Researcher: The target is a DUF4936 domain-containing protein from Aquitalea, possibly one domain of it: MSCTVYVYFKIDPASGRQLLPALRQMQAALAVDGIRASLLRRADEAAAAPVQTWMEVYQGVEDVAQFRQQMQQALACFVGVEQMPPRHLECFQPLE
The starting binder is a nanobody: EVQLVESGGGLVQPGGSLRLSCTASGMISSRNPMGWYRQAPGNQRELAATILGDRYTNYADSVKGRFTISRDKNTVYLQMNSLKPEDTAVYYCHLFTVDSDLSESDYWGQGTQVTVSS
Where does it sit, and what holds it there?

Modeller: Residues are numbered sequentially along each chain, not by an antibody scheme. The modelled site is mostly the target's helical stretch from Q69 to V79 and the loop G80–E82, with Q25 and A29 from another helical part. It mixes glutamines with small or greasy residues. In the starting pose, the binder's CDR1 (R31, N32, P33) meets the target's A29, Q73 and C77. CDR2 (L52, Y56, N58) covers A74, C77 and F78, and CDR3 (F96, V98, D99, L102, E104) runs along the glutamines. Keep in mind that everything here, structures and binding outcomes alike, is computed, and none of it has been measured.

Researcher: Take E104M, in CDR3. Does this mutation tend to improve or spoil binding?

Modeller: It is predicted to spoil it, by a large margin, so the start remains the current lead. E104 hydrogen-bonds the target's Q72. With M104 the model finds no reliable placement, so there are no new contacts to read. A likely reason is that methionine's greasy side chain can't replace that hydrogen bond.

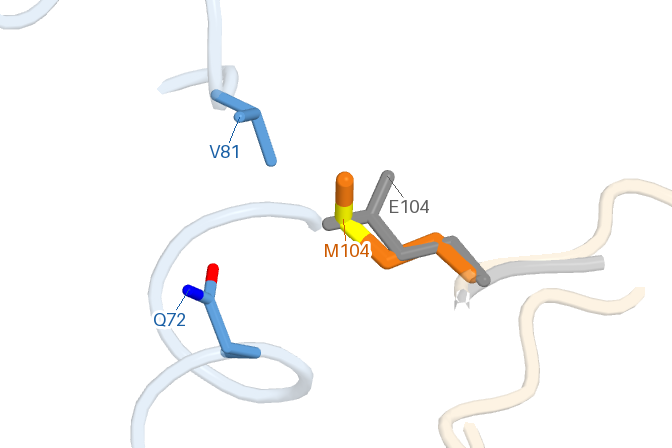
Close-up of E104M, with the old side chain gray, the new one orange and the target's Q72 and V81 blue. Only one of the repeated predictions is pictured each time, with dashes for its possible hydrogen bonds; the text counts only contacts that most of the models share.

Researcher: Next, L52Y/Y56S/S100N, two mutations in CDR2 and one in CDR3. Does the variant damage binding?

Modeller: It does; predicted binding suffers badly, and the lead stands. L52 rests against the target's A74, Y56 covers A28, A29 and F78, and S100 only grazes Q69. The variant's pose is too uncertain to show what replaces them. Serine is much smaller than tyrosine, so lost cover over F78 may contribute, but the three mutations can't be separated.

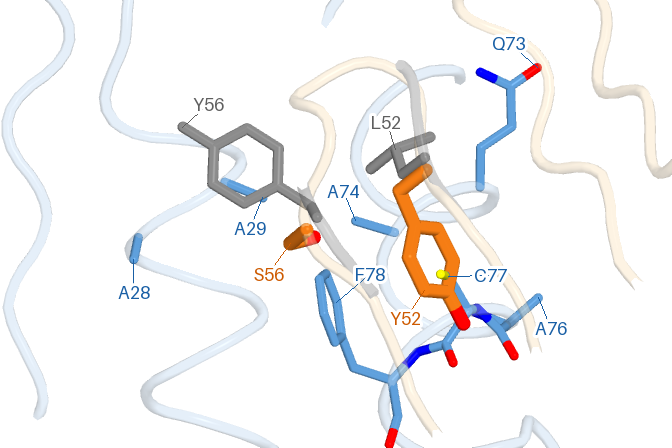
L52Y and Y56S laid onto the earlier design's pose, near the target's A29, A74, C77 and F78.

Researcher: Does D99S, in CDR3, strengthen the binder's hold?

Modeller: No, binding is predicted to get weaker, plainly rather than drastically, and D99 stays. Its contact is a hydrogen bond from its own backbone to the target's Q69. Serine has a backbone too, so the contacts don't explain the loss, and the variant gives no dependable pose to consult.

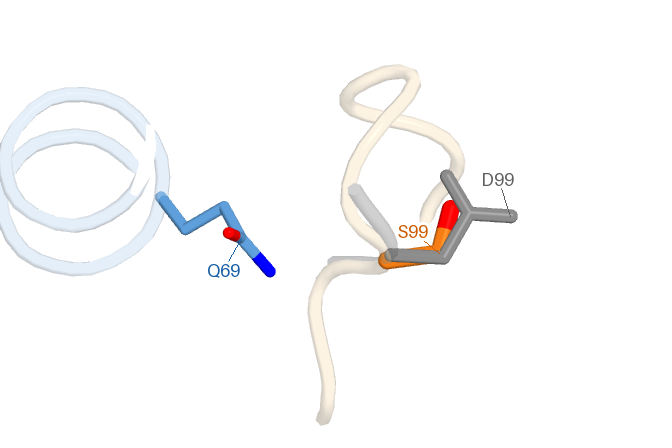
Close-up of D99S beside the target's Q69.

Researcher: What is the expected effect of R31K/P33A/L102G on complex formation? That is two mutations in CDR1 and one in CDR3.

Modeller: Complex formation is predicted to be strongly disfavoured, so none is kept. R31 hydrogen-bonds the backbone of the target's A29, and its own backbone bonds Q73. P33 sits against Q73 and C77. L102 lies on R68 and Q69, while its backbone bonds Q72. No trustworthy pose replaces these. Alanine and glycine are both smaller than what they replace, so lost contact is a plausible cause, though the blame can't be divided.

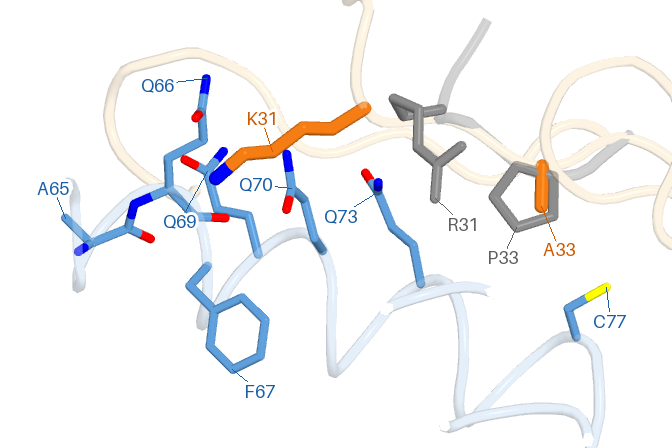
R31K and P33A laid onto the earlier design's pose, near the target's Q69, Q73 and C77.

Researcher: V98I/D99Y, neighbours in CDR3: tighter, looser or the same?

Modeller: Looser, by a wide margin in the prediction, and the lead is unchanged. V98 nestles against the target's Q69, Q72 and Q73, and its backbone bonds Q69 and Q73; D99's backbone also bonds Q69. The variant has no settled pose. Both new side chains are larger, so crowding is possible, but the pair doesn't show which one matters.

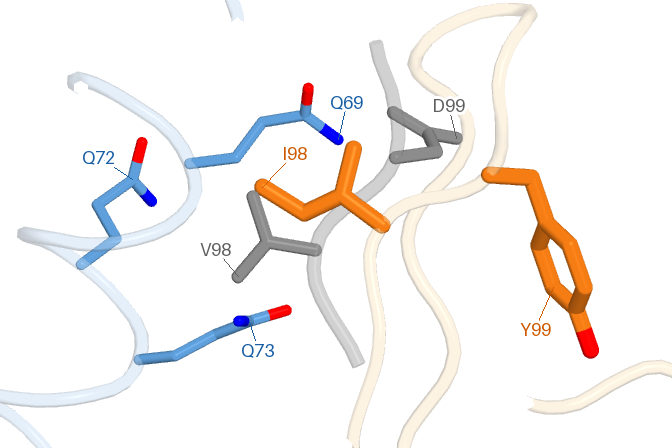
V98I and D99Y laid onto the earlier design's pose, near the target's Q69, Q72 and Q73.

Researcher: And V98A by itself? Would it improve or spoil binding?

Modeller: The prediction is that it spoils it, again heavily, so V98 stays. Here the mutation stands alone. Alanine is smaller than valine and probably fills less of the space beside the target's three glutamines. The model can't place this variant reliably either, so that remains an inference.

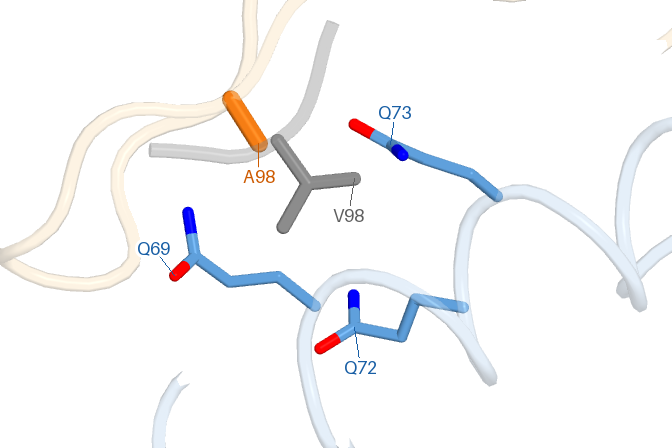
V98A laid onto the earlier design's pose, near the target's Q69, Q72 and Q73.

Researcher: Does F96Y/S100D/L102N, all in CDR3, damage binding?

Modeller: It does, and severely, according to the model; nothing is carried forward. F96 lies over the target's Q73 and A76, S100 has only a marginal contact with Q69, and L102 covers R68 and Q69. Their replacements have no dependable contacts to report. All three changes add polarity or charge, which may suit the greasy contacts poorly, but no single one can be blamed.

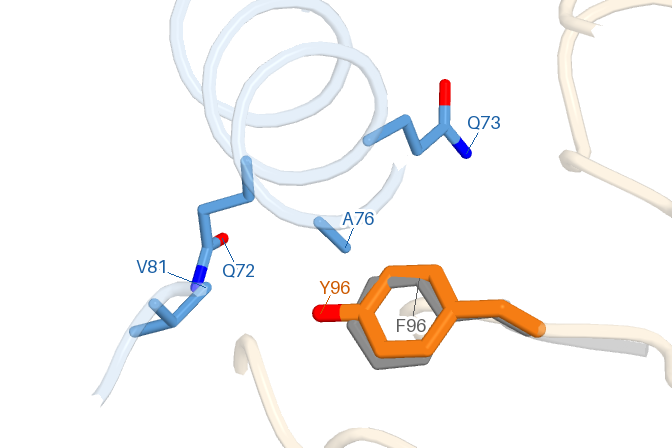
Close-up of F96Y beside the target's Q72, Q73, A76 and V81.

Researcher: Does I28V/D106N, one mutation in CDR1 and one in CDR3, strengthen the hold?

Modeller: Yes, it is predicted to strengthen binding, and both mutations go into the new current lead. Neither original residue has a steady target contact, and V28 still has none. N106 now rests against the target's V81. Nearby, Y37 touches V81 and hydrogen-bonds its backbone, and R45 forms a salt bridge with E82. In exchange, R31 loses its bond to A29, N32 its bond to Q73, and L52 its contact with A74. Removing D106's negative charge may ease the approach to V81 and E82, though the variant doesn't isolate it from I28V.

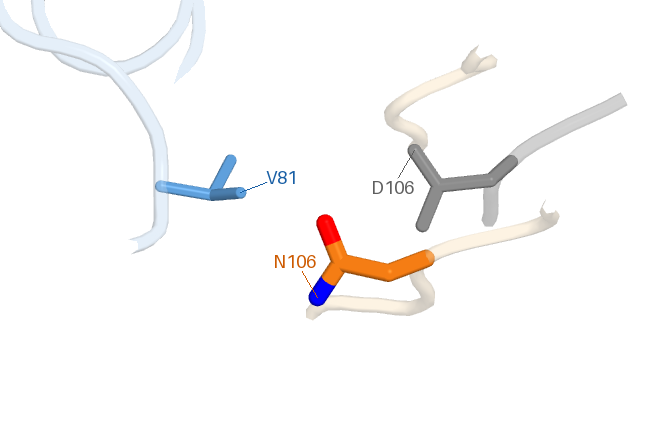
Close-up of D106N beside the target's V81.

Researcher: On that lead, what would T50I/I51M/L102Q, two in CDR2 and one in CDR3, do to complex formation?

Modeller: It is predicted to be strongly disfavoured, so the lead holds. T50 sits against the target's C77 and hydrogen-bonds its backbone, I51 hardly reaches C77, and L102 covers R68 and Q69. The variant's pose is unresolved. Isoleucine can't make T50's side-chain hydrogen bond, which may be part of the problem, but the variant tests all three together.

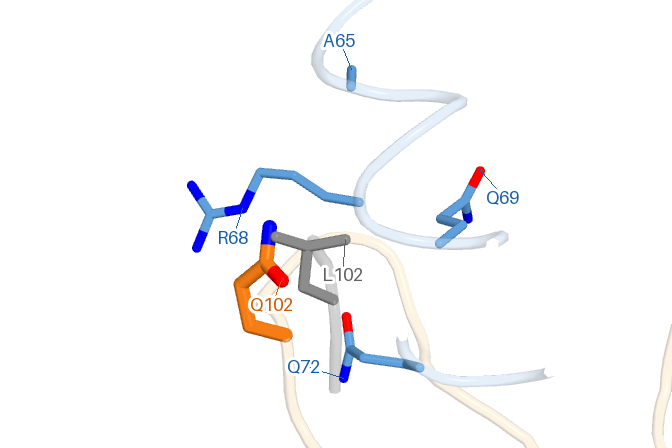
L102Q laid onto the earlier design's pose, near the target's R68, Q69 and Q72.

Researcher: P33N, in CDR1: tighter, looser or the same?

Modeller: Looser, and by a lot, as predicted; P33 remains. The proline rests on the target's Q73 and C77. Asparagine is polar and could in principle bond with Q73, yet the model settles on no pose that shows it doing so. The contacts leave the reason open.

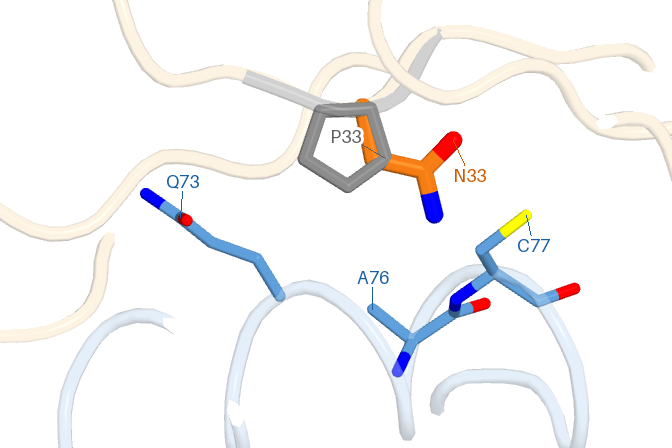
P33N laid onto the earlier design's pose, near the target's Q73, A76 and C77.

Researcher: Would L52V/H94L, in CDR2 and CDR3, improve or spoil binding?

Modeller: Spoil it, with a large predicted loss, so neither is kept. In the current lead, L52 lies against the target's Q73 and C77, and H94 against V81. Valine is shorter than leucine and may reach less far, but H94L changes at the same time and the new pose is unclear.

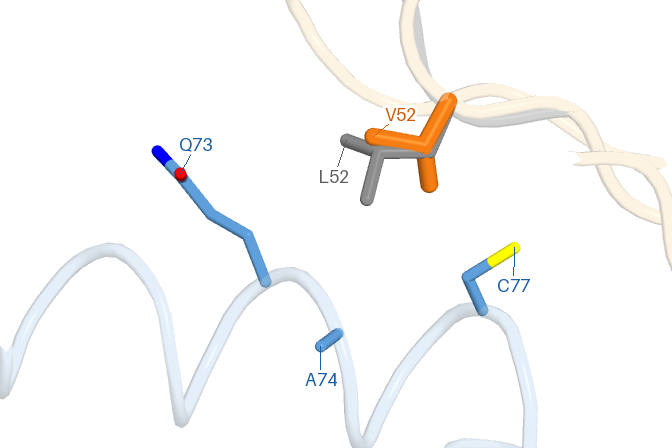
L52V laid onto the earlier design's pose, near the target's Q73, A74 and C77.

Researcher: Does T50D, in CDR2, damage binding on its own?

Modeller: It does; the predicted loss is large, and T50 stays. The threonine combines contact with the target's C77 and a hydrogen bond to that residue's backbone. Aspartate puts a negative charge at this snug spot, a likely handicap, although no reliable pose confirms how it fails.

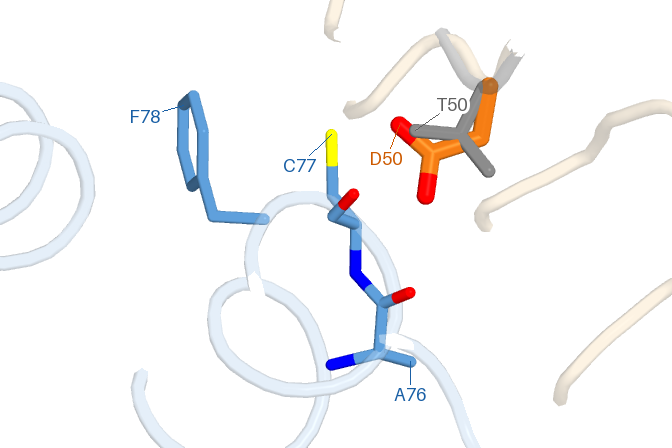
T50D laid onto the earlier design's pose, near the target's A76, C77 and F78.

Researcher: Does R31Q/Y56K/F96L, with one mutation in each CDR, strengthen the hold?

Modeller: No, binding is predicted to get much weaker, and the lead is untouched. R31 now has only a slight contact with the target's Q73. Y56 covers A29 and F78, and F96 spans Q72, Q73, A76 and V81. The variant removes both aromatic rings, which probably costs greasy contact, but it can't rank the three mutations, and its own pose is uncertain.

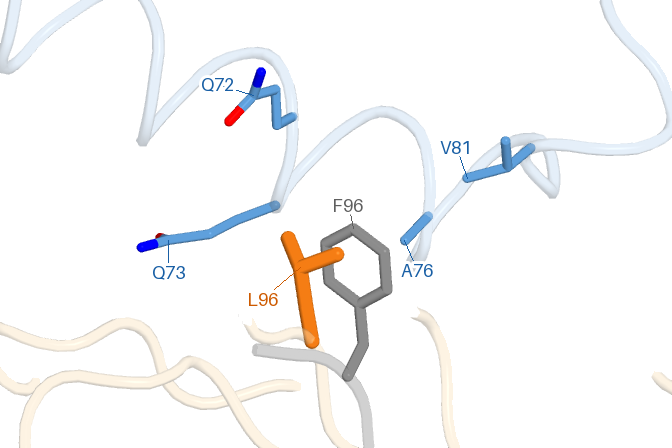
Close-up of F96L beside the target's Q72, Q73, A76 and V81.

Researcher: What about L52N/L102G, in CDR2 and CDR3? Is complex formation favoured?

Modeller: It is predicted to be strongly disfavoured, so both leucines remain. L52 touches the target's Q73 and C77; L102 touches R68 and Q69. Asparagine is polar and glycine has no side chain to offer, so lost greasy contact is a fair guess. With no firm pose, the two can't be told apart.

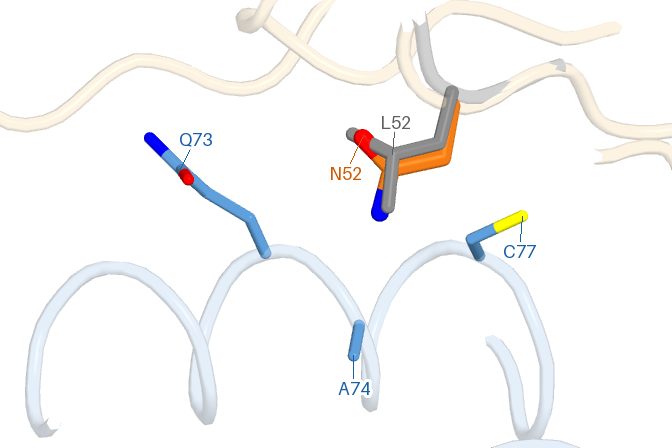
L52N laid onto the earlier design's pose, near the target's Q73, A74 and C77.

Researcher: R31K, in CDR1, now without partners: tighter, looser or the same?

Modeller: Tighter, in the prediction, and K31 joins the current lead. R31 only brushed the target's Q73 in the previous lead; K31 hydrogen-bonds it through its backbone. Since the positive charge is kept and the new bond isn't made by the side chain, the contacts don't say why lysine does better.

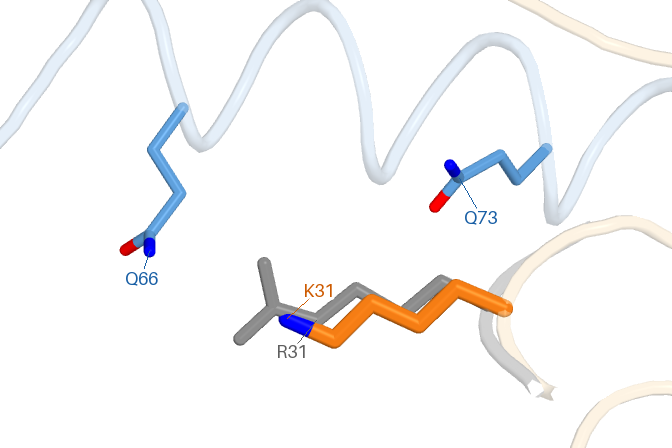
Close-up of R31K beside the target's Q66 and Q73.

Researcher: K31R/L52F restores that arginine and changes CDR2. Does it improve or spoil binding?

Modeller: It is predicted to spoil it, by a large margin, so K31 and L52 stay. This time there are contacts to read. F52 touches more of the target: A29, Q73, A74, C77 and F78. R31 regains its bond to A29's backbone, and N32 bonds Q73. But the pose shifts, and Y37 loses V81 while R45 loses E82. The bulkier ring may force that shift, though the arginine changes too.

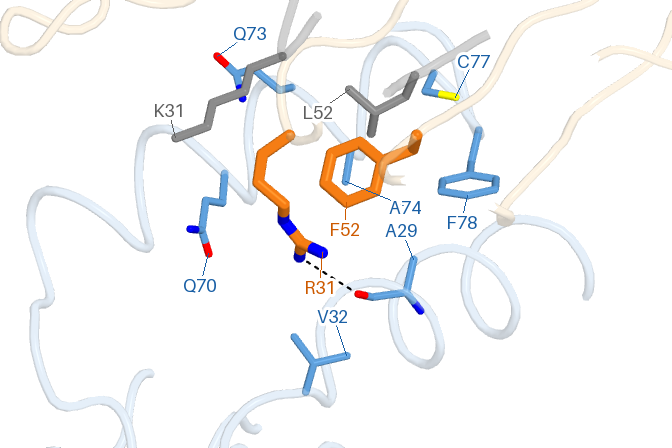
Close-up of L52F and K31R beside the target's A29, Q73, C77 and F78.

Researcher: Does P33T/L102G/S103D, one mutation in CDR1 and two in CDR3, damage binding?

Modeller: It doesn't; predicted binding improves, and all three enter the current lead. P33 had touched only the target's Q73. T33 hydrogen-bonds Q73 through both side chain and backbone, and rests on A76 and C77. G102 gives up leucine's contacts with R68 and Q69 but keeps the backbone bond to Q72, while D103 has no steady contact. L52 regains A74, F96's backbone bonds Q73, and N106 lets go of V81. Threonine's small, polar side chain probably helps, but the variant doesn't isolate it.

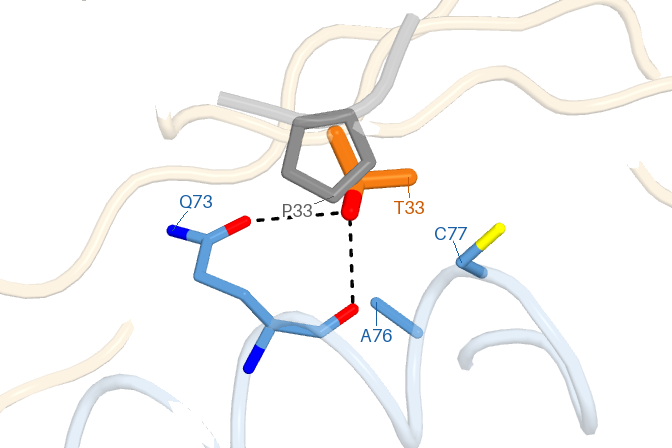
Close-up of P33T beside the target's Q73, A76 and C77.

Researcher: Does N58Q/E104Q, in CDR2 and CDR3, strengthen the hold?

Modeller: No, it is predicted to weaken it, plainly but not drastically, so neither is kept. N58 bonds the backbones of the target's C77 and F78 and rests on both. The longer Q58 reaches Q25 and keeps F78, but loses C77. Q104 still bonds Q72 with less contact, and L52 loses A74. Glutamine's extra length may misplace the group at 58, though E104Q could share the cost.

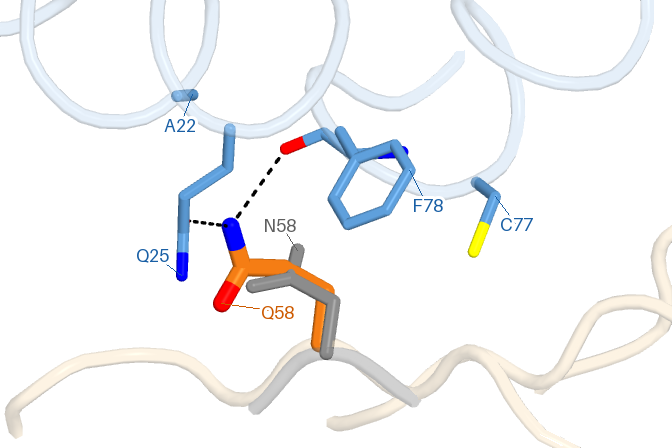
Close-up of N58Q beside the target's Q25, C77 and F78.

Researcher: Which design comes out best overall?

Modeller: The lead from P33T/L102G/S103D, which also carries I28V, R31K and D106N. It is predicted to bind far better than the start, with a confidently modelled interface.
Final design: EVQLVESGGGLVQPGGSLRLSCTASGMVSSKNTMGWYRQAPGNQRELAATILGDRYTNYADSVKGRFTISRDKNTVYLQMNSLKPEDTAVYYCHLFTVDSDGDESNYWGQGTQVTVSS

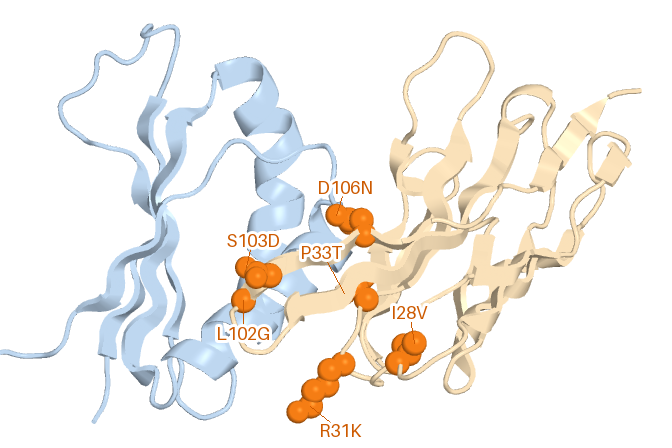
The whole final complex, with the target pale blue, the binder pale orange and the side chains that differ from the start as orange spheres.

Researcher: So what does this target want from a binder?

Modeller: The predictions favor a small, polar threonine at 33, facing Q73, A76 and C77. Polarity alone isn't enough, since P33N fails. They favor keeping T50 and N58 to bond the backbone around C77 and F78, and a polar residue at 104 for Q72.

For greasy cover, they favor L52 near A74 and C77, Y56 over A29 and F78, F96 across Q73, A76 and V81, and V98 among the glutamines. Trimming V98 to alanine is costly by itself; the evidence at 52, 56 and 96 comes only from combined mutations. At the edge, Y37 and H94 meet V81, and R45 pairs with E82.

Lysine at 31 is favored, and position 102 can be glycine in the final setting, though L102G accompanies losses elsewhere. What to avoid is a charge at 50, a greasy residue at 104, and a swap at 52 that adds local contact but shifts the whole pose.